Target, a DUF1876 domain-containing protein: MSHTVEWKARLHIFEDDEGTTKAHLVLDTGTTALTGHGAAHCHPADANVPEIGDELAAGRAMNDLARKLLQAAERDIEGTGAPRPGTHQAAGWLL

Starting nanobody, numbered sequentially: EVQLVESGGGLVQAGGSLRLSCVASGITISSNELAWYRQPPGNERDWVATIYGDDTFYADSVKGRFTVSRDNAKNTLYLQMNSLEPEDTATYYCWDYNNYIWGQGTLVTVSS

Modelled complex:
């Protein structure tokens, strides 16, 4: 029997008057919550096109959340693994 | 032991204000990413606000009415709630994204 879970994600994008865009992504897994952050700043040599800043900030927030989610998985794996004679601690392979 | 303890909840009339506190012990929260979440009765938990460095972020439903802040000297996260509405009725929890710890929650009830 397959099992399905649903997680809620919410992405907010904040643009200021100075060409800076920030993205805040929230993920609620039911038991924990995670965030991803991204930012973009319009380079002085470029035209200020808000859609480009939005895309960059959002993409960077998604990457940041993905990294944090994988870190959370590593932490949970370490919490479930029992030490065995001769095994290296989980922190060693994370490096 | 690492704990987050919320306080400041209670019964308030619509249009009123409350300030919630979340006091951390066993950790220092000055550099942590922290958030407030709320769970309305019979509903799923919703994100309310996040503080991360100098940045603050708010759900659309509370923007302009709620302000998240922190006092590093007191190791405390705050949520100032103004212009409260009955739909703000919920148990409010603080969350530490760095330590993966929830507080126990404080109940806010907004009556008309």
């Amino acid at each position: 029997m397959s099992h399905t879970v649903e997680w809620k994600a919410r992405l907010h994008i904040f643009e200021d008057d100075e060409g800076t865009t920030k993205a805040h992504l929230v993920l609620d897994t039911g038991t924990t919550a995670l965030t991803g952050h991204g930012a973009a700043h319009c380079h002085p040599a470029d035209a200020n096109v808000p859609e480009i800043g939005d895309e960059l900030a959002a993409g960077r927030a998604m990457n940041d959340l993905a990294r944090k989610l994988l870190q959370a998985a590593e932490r949970d794996i370490e919490g479930t693994g029992a030490p065995r004679p001769g095994t290296h601690q989980a922190a060693g392979w994370l490096l | 032991e690492v704990q987050l303890v919320e306080s400041g909840g209670g019964l308030v009339q619509a249009g009123g204000s409350l300030r919630l506190s979340c006091v951390a012990s066993g950790i220092t929260i000055s550099s942590n990413e922290l958030a407030w979440y709320r769970q309305p009765p019979g509903n799923e938990r919703d994100w309310v606000a996040t503080i991360y460095g100098d940045d603050t972020f708010y759900a659309d439903s509370v923007k302009g009415r709620f302000t998240v802040s922190r006092d590093n000297a007191k190791n405390t996260l705050y949520l100032q709630m103004n212009s409260l509405e009955p739909e703000d009725t919920a148990t409010y929890y603080c969350w530490d994204y760095n330590n993966y710890i929830w507080g126990q929650g404080t109940l806010v009830t907004v009556s008309s």

All structures and binding outcomes here are predictions, with no experiment behind them.

## Trial 1

Tyrosine goes in place of the binder's Glu33, which hydrogen-bonds to target Thr35 and His37 and pairs with Lys68. Asparagine replaces Tyr97, which rests on target Ala33, Leu34 and Thr35. The variant is predicted to bind far less strongly. No reliable pose emerges to explain why, and the starting design remains the incumbent.

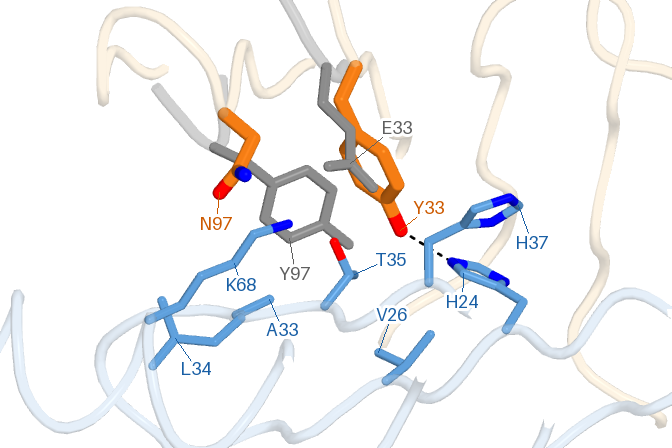
Tyrosine at 33 and asparagine at 97 near target Thr35 and Lys68, with old side chains gray, new ones orange and target residues blue. In every panel, a dashed line is a polar contact in that particular model; the text follows the consensus of the predictions, so the two can differ.

## Trial 2

Glutamate replaces Tyr97, and arginine replaces its CDR3 neighbor Tyr100, which lies against target Leu34, Ala72 and Arg75. By the model's reckoning, this is a stronger binder, and it becomes the incumbent. Glu97 hydrogen-bonds to target Thr35's side chain and backbone and forms a salt bridge with Lys68, plausibly satisfying polar groups that tyrosine could not. Arg100 pairs with target Asp76 but sits near the like-charged Arg75.

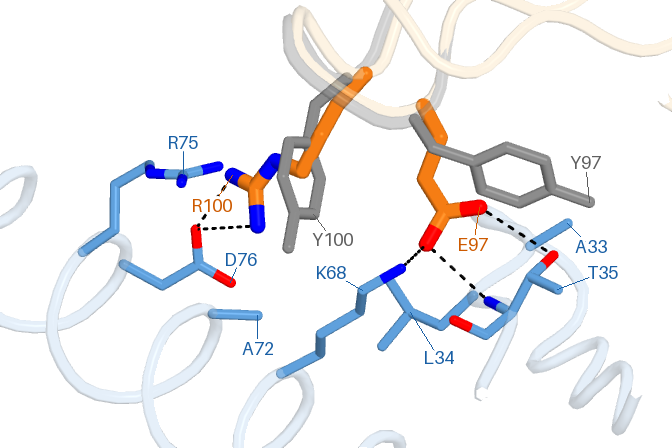
Glutamate at 97 and arginine at 100 with target Thr35, Lys68, Arg75 and Asp76.

## Trial 3

Isoleucine replaces Tyr58, which grazes target Phe14, and lysine replaces Arg100, the partner of target Asp76. The predicted call is little change, so the incumbent stays. Ile58 remains peripheral, and Lys100 loses the salt bridge, suggesting that this pairing contributes little.

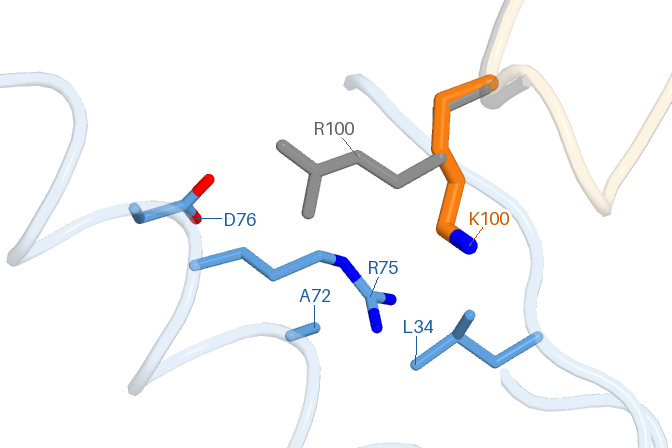
Lysine at 100 near target Arg75 and Asp76.

## Trial 4

Serine replaces Glu97, bonded to target Thr35 and Lys68, and glycine replaces Arg100, beside target Asp76. According to the prediction, the binder becomes much worse at holding the target. Ser97 only brushes target Thr35, Gly100 makes no lasting contact, and the binder's Trp102 loses its backbone hydrogen bond to target Thr31. Both replacements seem too short to reach.

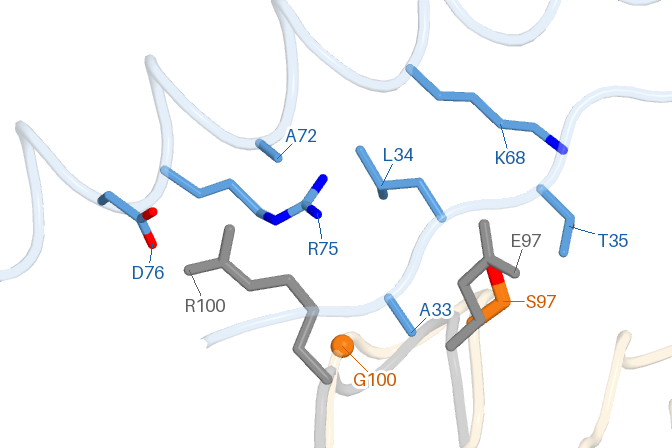
Serine at 97 and glycine at 100 near target Thr35, Lys68 and Arg75.

## Trial 5

In CDR2, glutamate replaces Thr50, which hydrogen-bonds to target His24, and valine replaces Tyr52, which leans on target His37. Predicted affinity holds roughly steady, and neither edit is kept. Glu50 hydrogen-bonds to target His24, Thr35 and His37, but Val52 and the binder's Glu33 withdraw from that last histidine. Gains and losses may cancel.

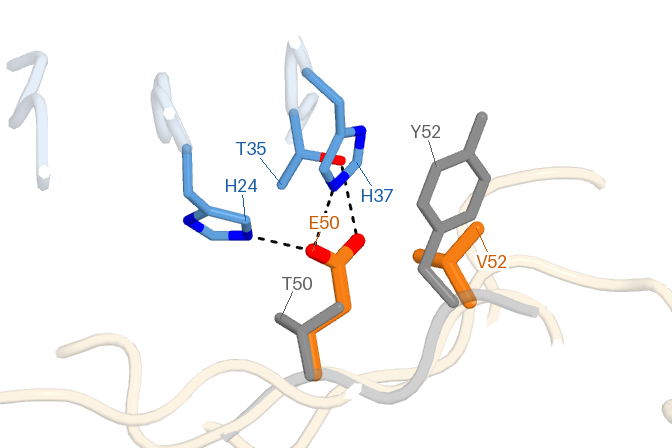
Glutamate at 50 and valine at 52 with target His24, Thr35 and His37.

## Trial 6

Asparagine replaces Ser31, which has no stable target contact, and tyrosine returns in place of Glu97, the partner of target Thr35 and Lys68. The variant is expected to bind less strongly. Asn31 also stays clear, while Tyr97 regains its original packing without glutamate's polar bonds, the likely source of the loss.

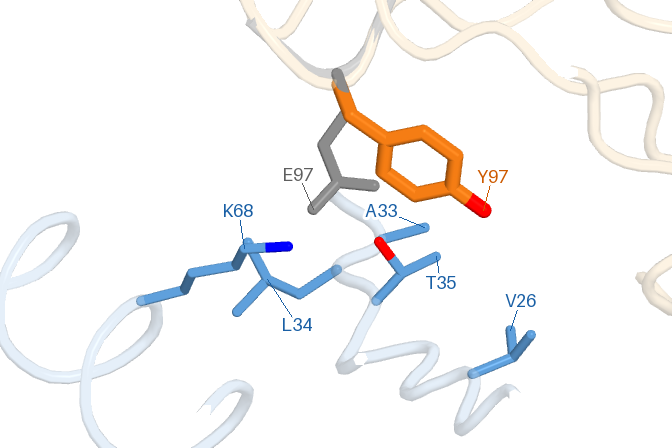
Tyrosine at 97 with target Ala33, Leu34, Thr35 and Lys68.

## Trial 7

Tryptophan replaces Thr50, beside target His24, and aspartate replaces Arg100, paired with target Asp76. The model rates this a far weaker binder than the incumbent. With no trustworthy pose, crowding by tryptophan and repulsion between the aspartates are only guesses.

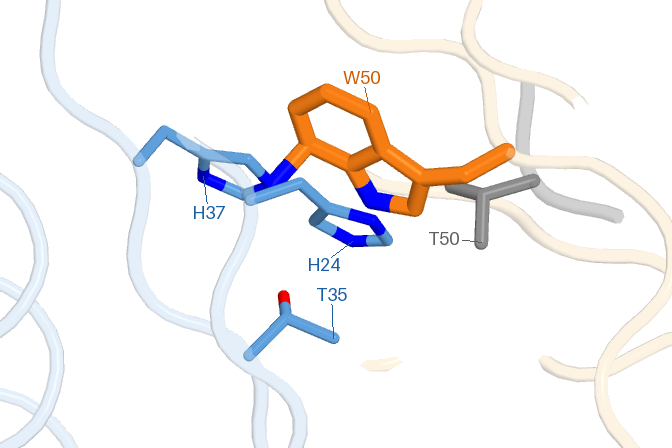
Tryptophan at 50 near target His24, Thr35 and His37.

## Trial 8

Isoleucine replaces Tyr52, against target His37, and methionine replaces Glu97, bonded to target Thr35 and Lys68. The predicted call is sharply reduced binding. Ile52 keeps the histidine contact. Met97 touches target Leu34 and Lys68 but makes no polar bonds, suggesting that length cannot substitute for a carboxylate.

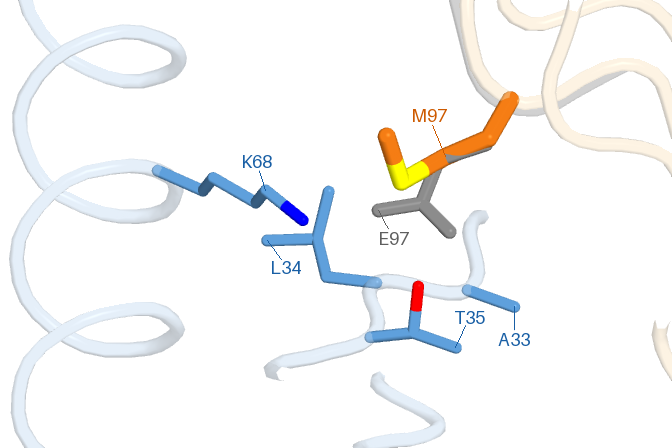
Methionine at 97 with target Leu34, Thr35 and Lys68.

## Trial 9

Alanine replaces Asp55, salt-bridged to target Lys22, and lysine replaces Glu97, salt-bridged to target Lys68. According to the prediction, these edits make the binder far worse at holding the target. The pose is uncertain, but removing two charge pairs and setting lysine near lysine could account for the drop.

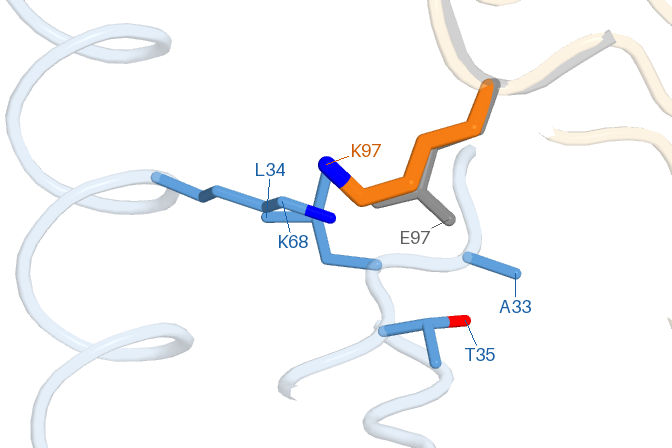
Lysine at 97, overlaid on the earlier design's pose, near target Thr35 and Lys68.

## Trial 10

Leucine replaces Phe57, which contacts target Phe14, His24 and His37, and tyrosine returns in place of Arg100, beside target Arg75 and Asp76. Predicted affinity rises, and both edits enter the incumbent. Leu57 keeps target Phe14 and His24, and the binder's Trp47 now reaches that phenylalanine too. Tyr100 packs against target Ala72 and Arg75, perhaps helping by removing charge repulsion.

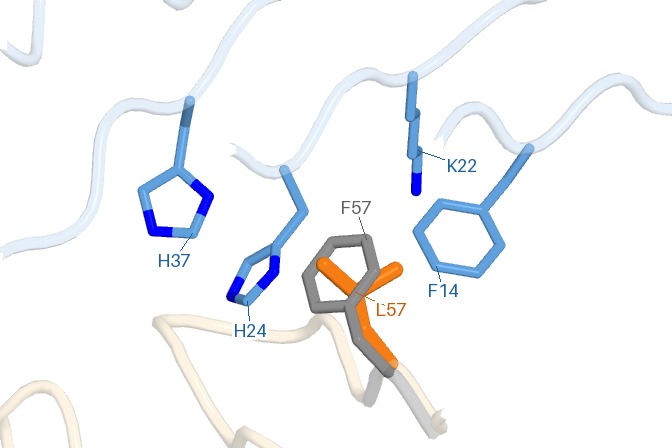
Leucine at 57 with target Phe14, His24 and His37.

## Trial 11

Leucine replaces Thr50, hydrogen-bonded to target His24, and tyrosine replaces Glu97, bonded to target Thr35 and Lys68. The variant is predicted to bind much less strongly. Leu50 merely skims target Val26 and Thr35, and Tyr97 offers only packing. The binder's Glu33 also releases target Lys68, so leaving that lysine without either acidic partner may be costly.

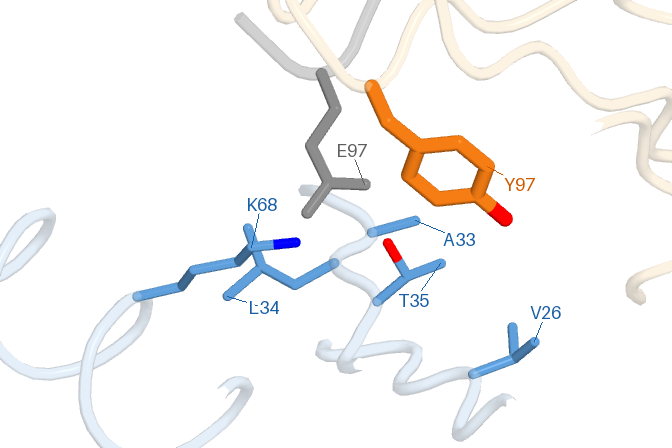
Tyrosine at 97 near target Ala33, Thr35 and Lys68.

## Trial 12

Tyrosine replaces Thr50, beside target His24, and methionine replaces Leu57, against target Phe14 and His24. By the model's reckoning, the variant is a stronger binder, and it takes over as incumbent. Met57 keeps leucine's contacts. Tyr50 spans target His24 and His37, while the binder's Glu33 and Tyr52 leave the latter. An aromatic ring may suit these histidines, though neither edit is tested alone.

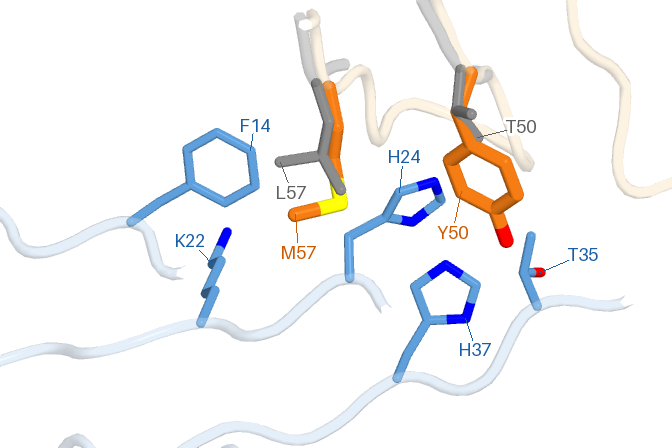
Tyrosine at 50 and methionine at 57 with target Phe14, His24 and His37.

## Trial 13

Methionine replaces Tyr50, against target His24 and His37, and arginine replaces Tyr100, against target Leu34, Ala72 and Arg75. The predicted call is greatly reduced binding. Met50 still touches both histidines, but the binder's Trp47 loses target Phe14. Arg100 regains target Asp76, which may not offset lost packing and repulsion from Arg75.

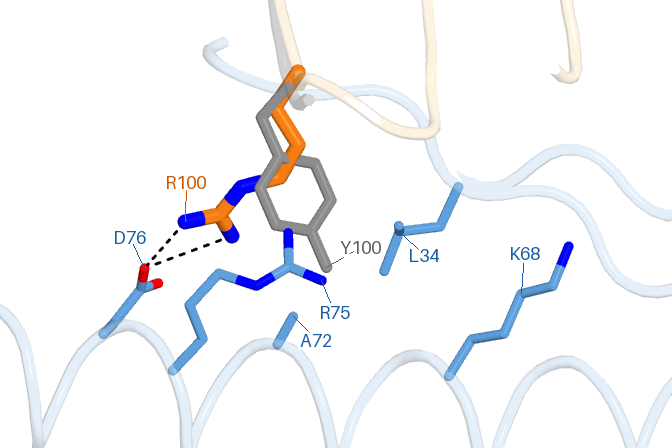
Arginine at 100 with target Arg75 and Asp76.

## Trial 14

Glutamate replaces Asp54, which makes no consistent target contact, and phenylalanine replaces Glu97, bonded to target Thr35 and Lys68. According to the prediction, the binder holds the target far less well. No dependable pose results, but losing the carboxylate at 97 is the likelier cause.

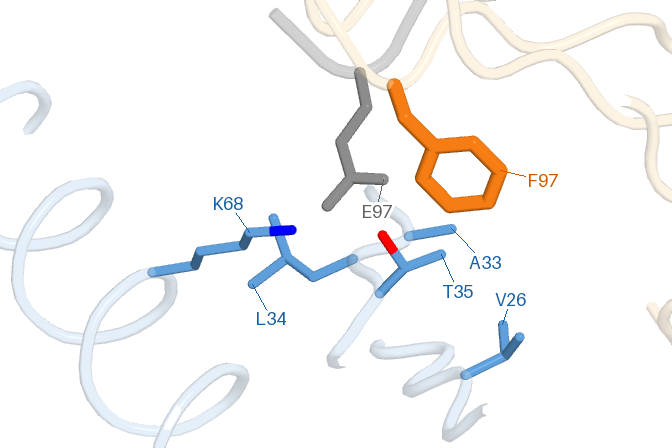
Phenylalanine at 97 near target Leu34, Thr35 and Lys68.

## Trial 15

Aspartate replaces Glu97, the partner of target Thr35 and Lys68, and phenylalanine replaces Tyr100, against target Leu34, Ala72 and Arg75. Predicted affinity falls steeply, and the pose is unresolved. Aspartate may be too short to bridge glutamate's partners, although tyrosine's missing hydroxyl could also matter.

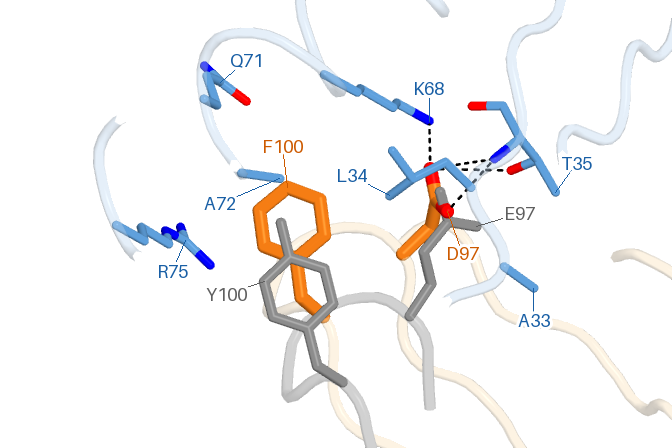
Aspartate at 97 and phenylalanine at 100 near target Thr35, Lys68 and Arg75.

## Trial 16

Phenylalanine replaces Met57, against target Phe14 and His24, and arginine replaces Tyr100, against target Leu34, Ala72 and Arg75. The variant is predicted to bind less strongly, so the incumbent stands. Phe57 adds contacts with target Lys22 and His37, which do not explain the decline. Arg100 pairs with target Asp76 but again meets Arg75, a plausible penalty.

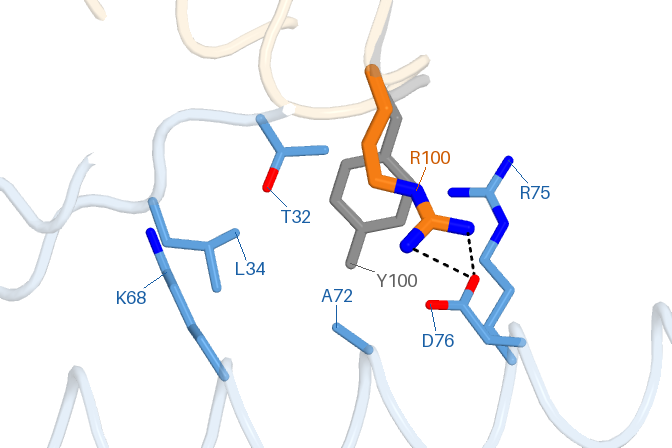
Arginine at 100 with target Ala72, Arg75 and Asp76.

## What the target wants

The best design comes from trial 12, carries Tyr50, Met57 and Glu97, and is predicted to bind far better than the start: EVQLVESGGGLVQAGGSLRLSCVASGITISSNELAWYRQPPGNERDWVAYIYGDDTMYADSVKGRFTVSRDNAKNTLYLQMNSLEPEDTATYYCWDENNYIWGQGTLVTVSS

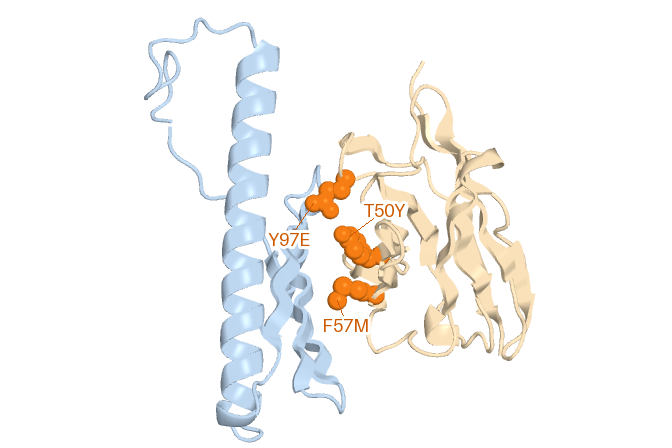
The final complex, with the target pale blue, the binder pale orange and changed side chains as orange spheres.

The predictions most clearly favor glutamate at binder position 97, reaching target Thr35 and joining the binder's Glu33 at target Lys68. Every variant that removes it fares worse, even with aspartate.

They also favor tyrosine at 50 against target His24 and His37, methionine or leucine at 57 against target Phe14, and tyrosine at 100 against target Ala72 and Arg75. These preferences are less certain because edits come in pairs.

Untested binder residues complete the modelled interface. Trp47, Trp95 and Trp102 cover the target's strands and adjoining loop, while Glu44, Arg45 and Asp46 pair with target Lys8, Asp28 and Arg10, respectively.

The predictions argue against shortening or neutralizing Glu97, and against trading Tyr100's packing for a positive charge beside target Arg75.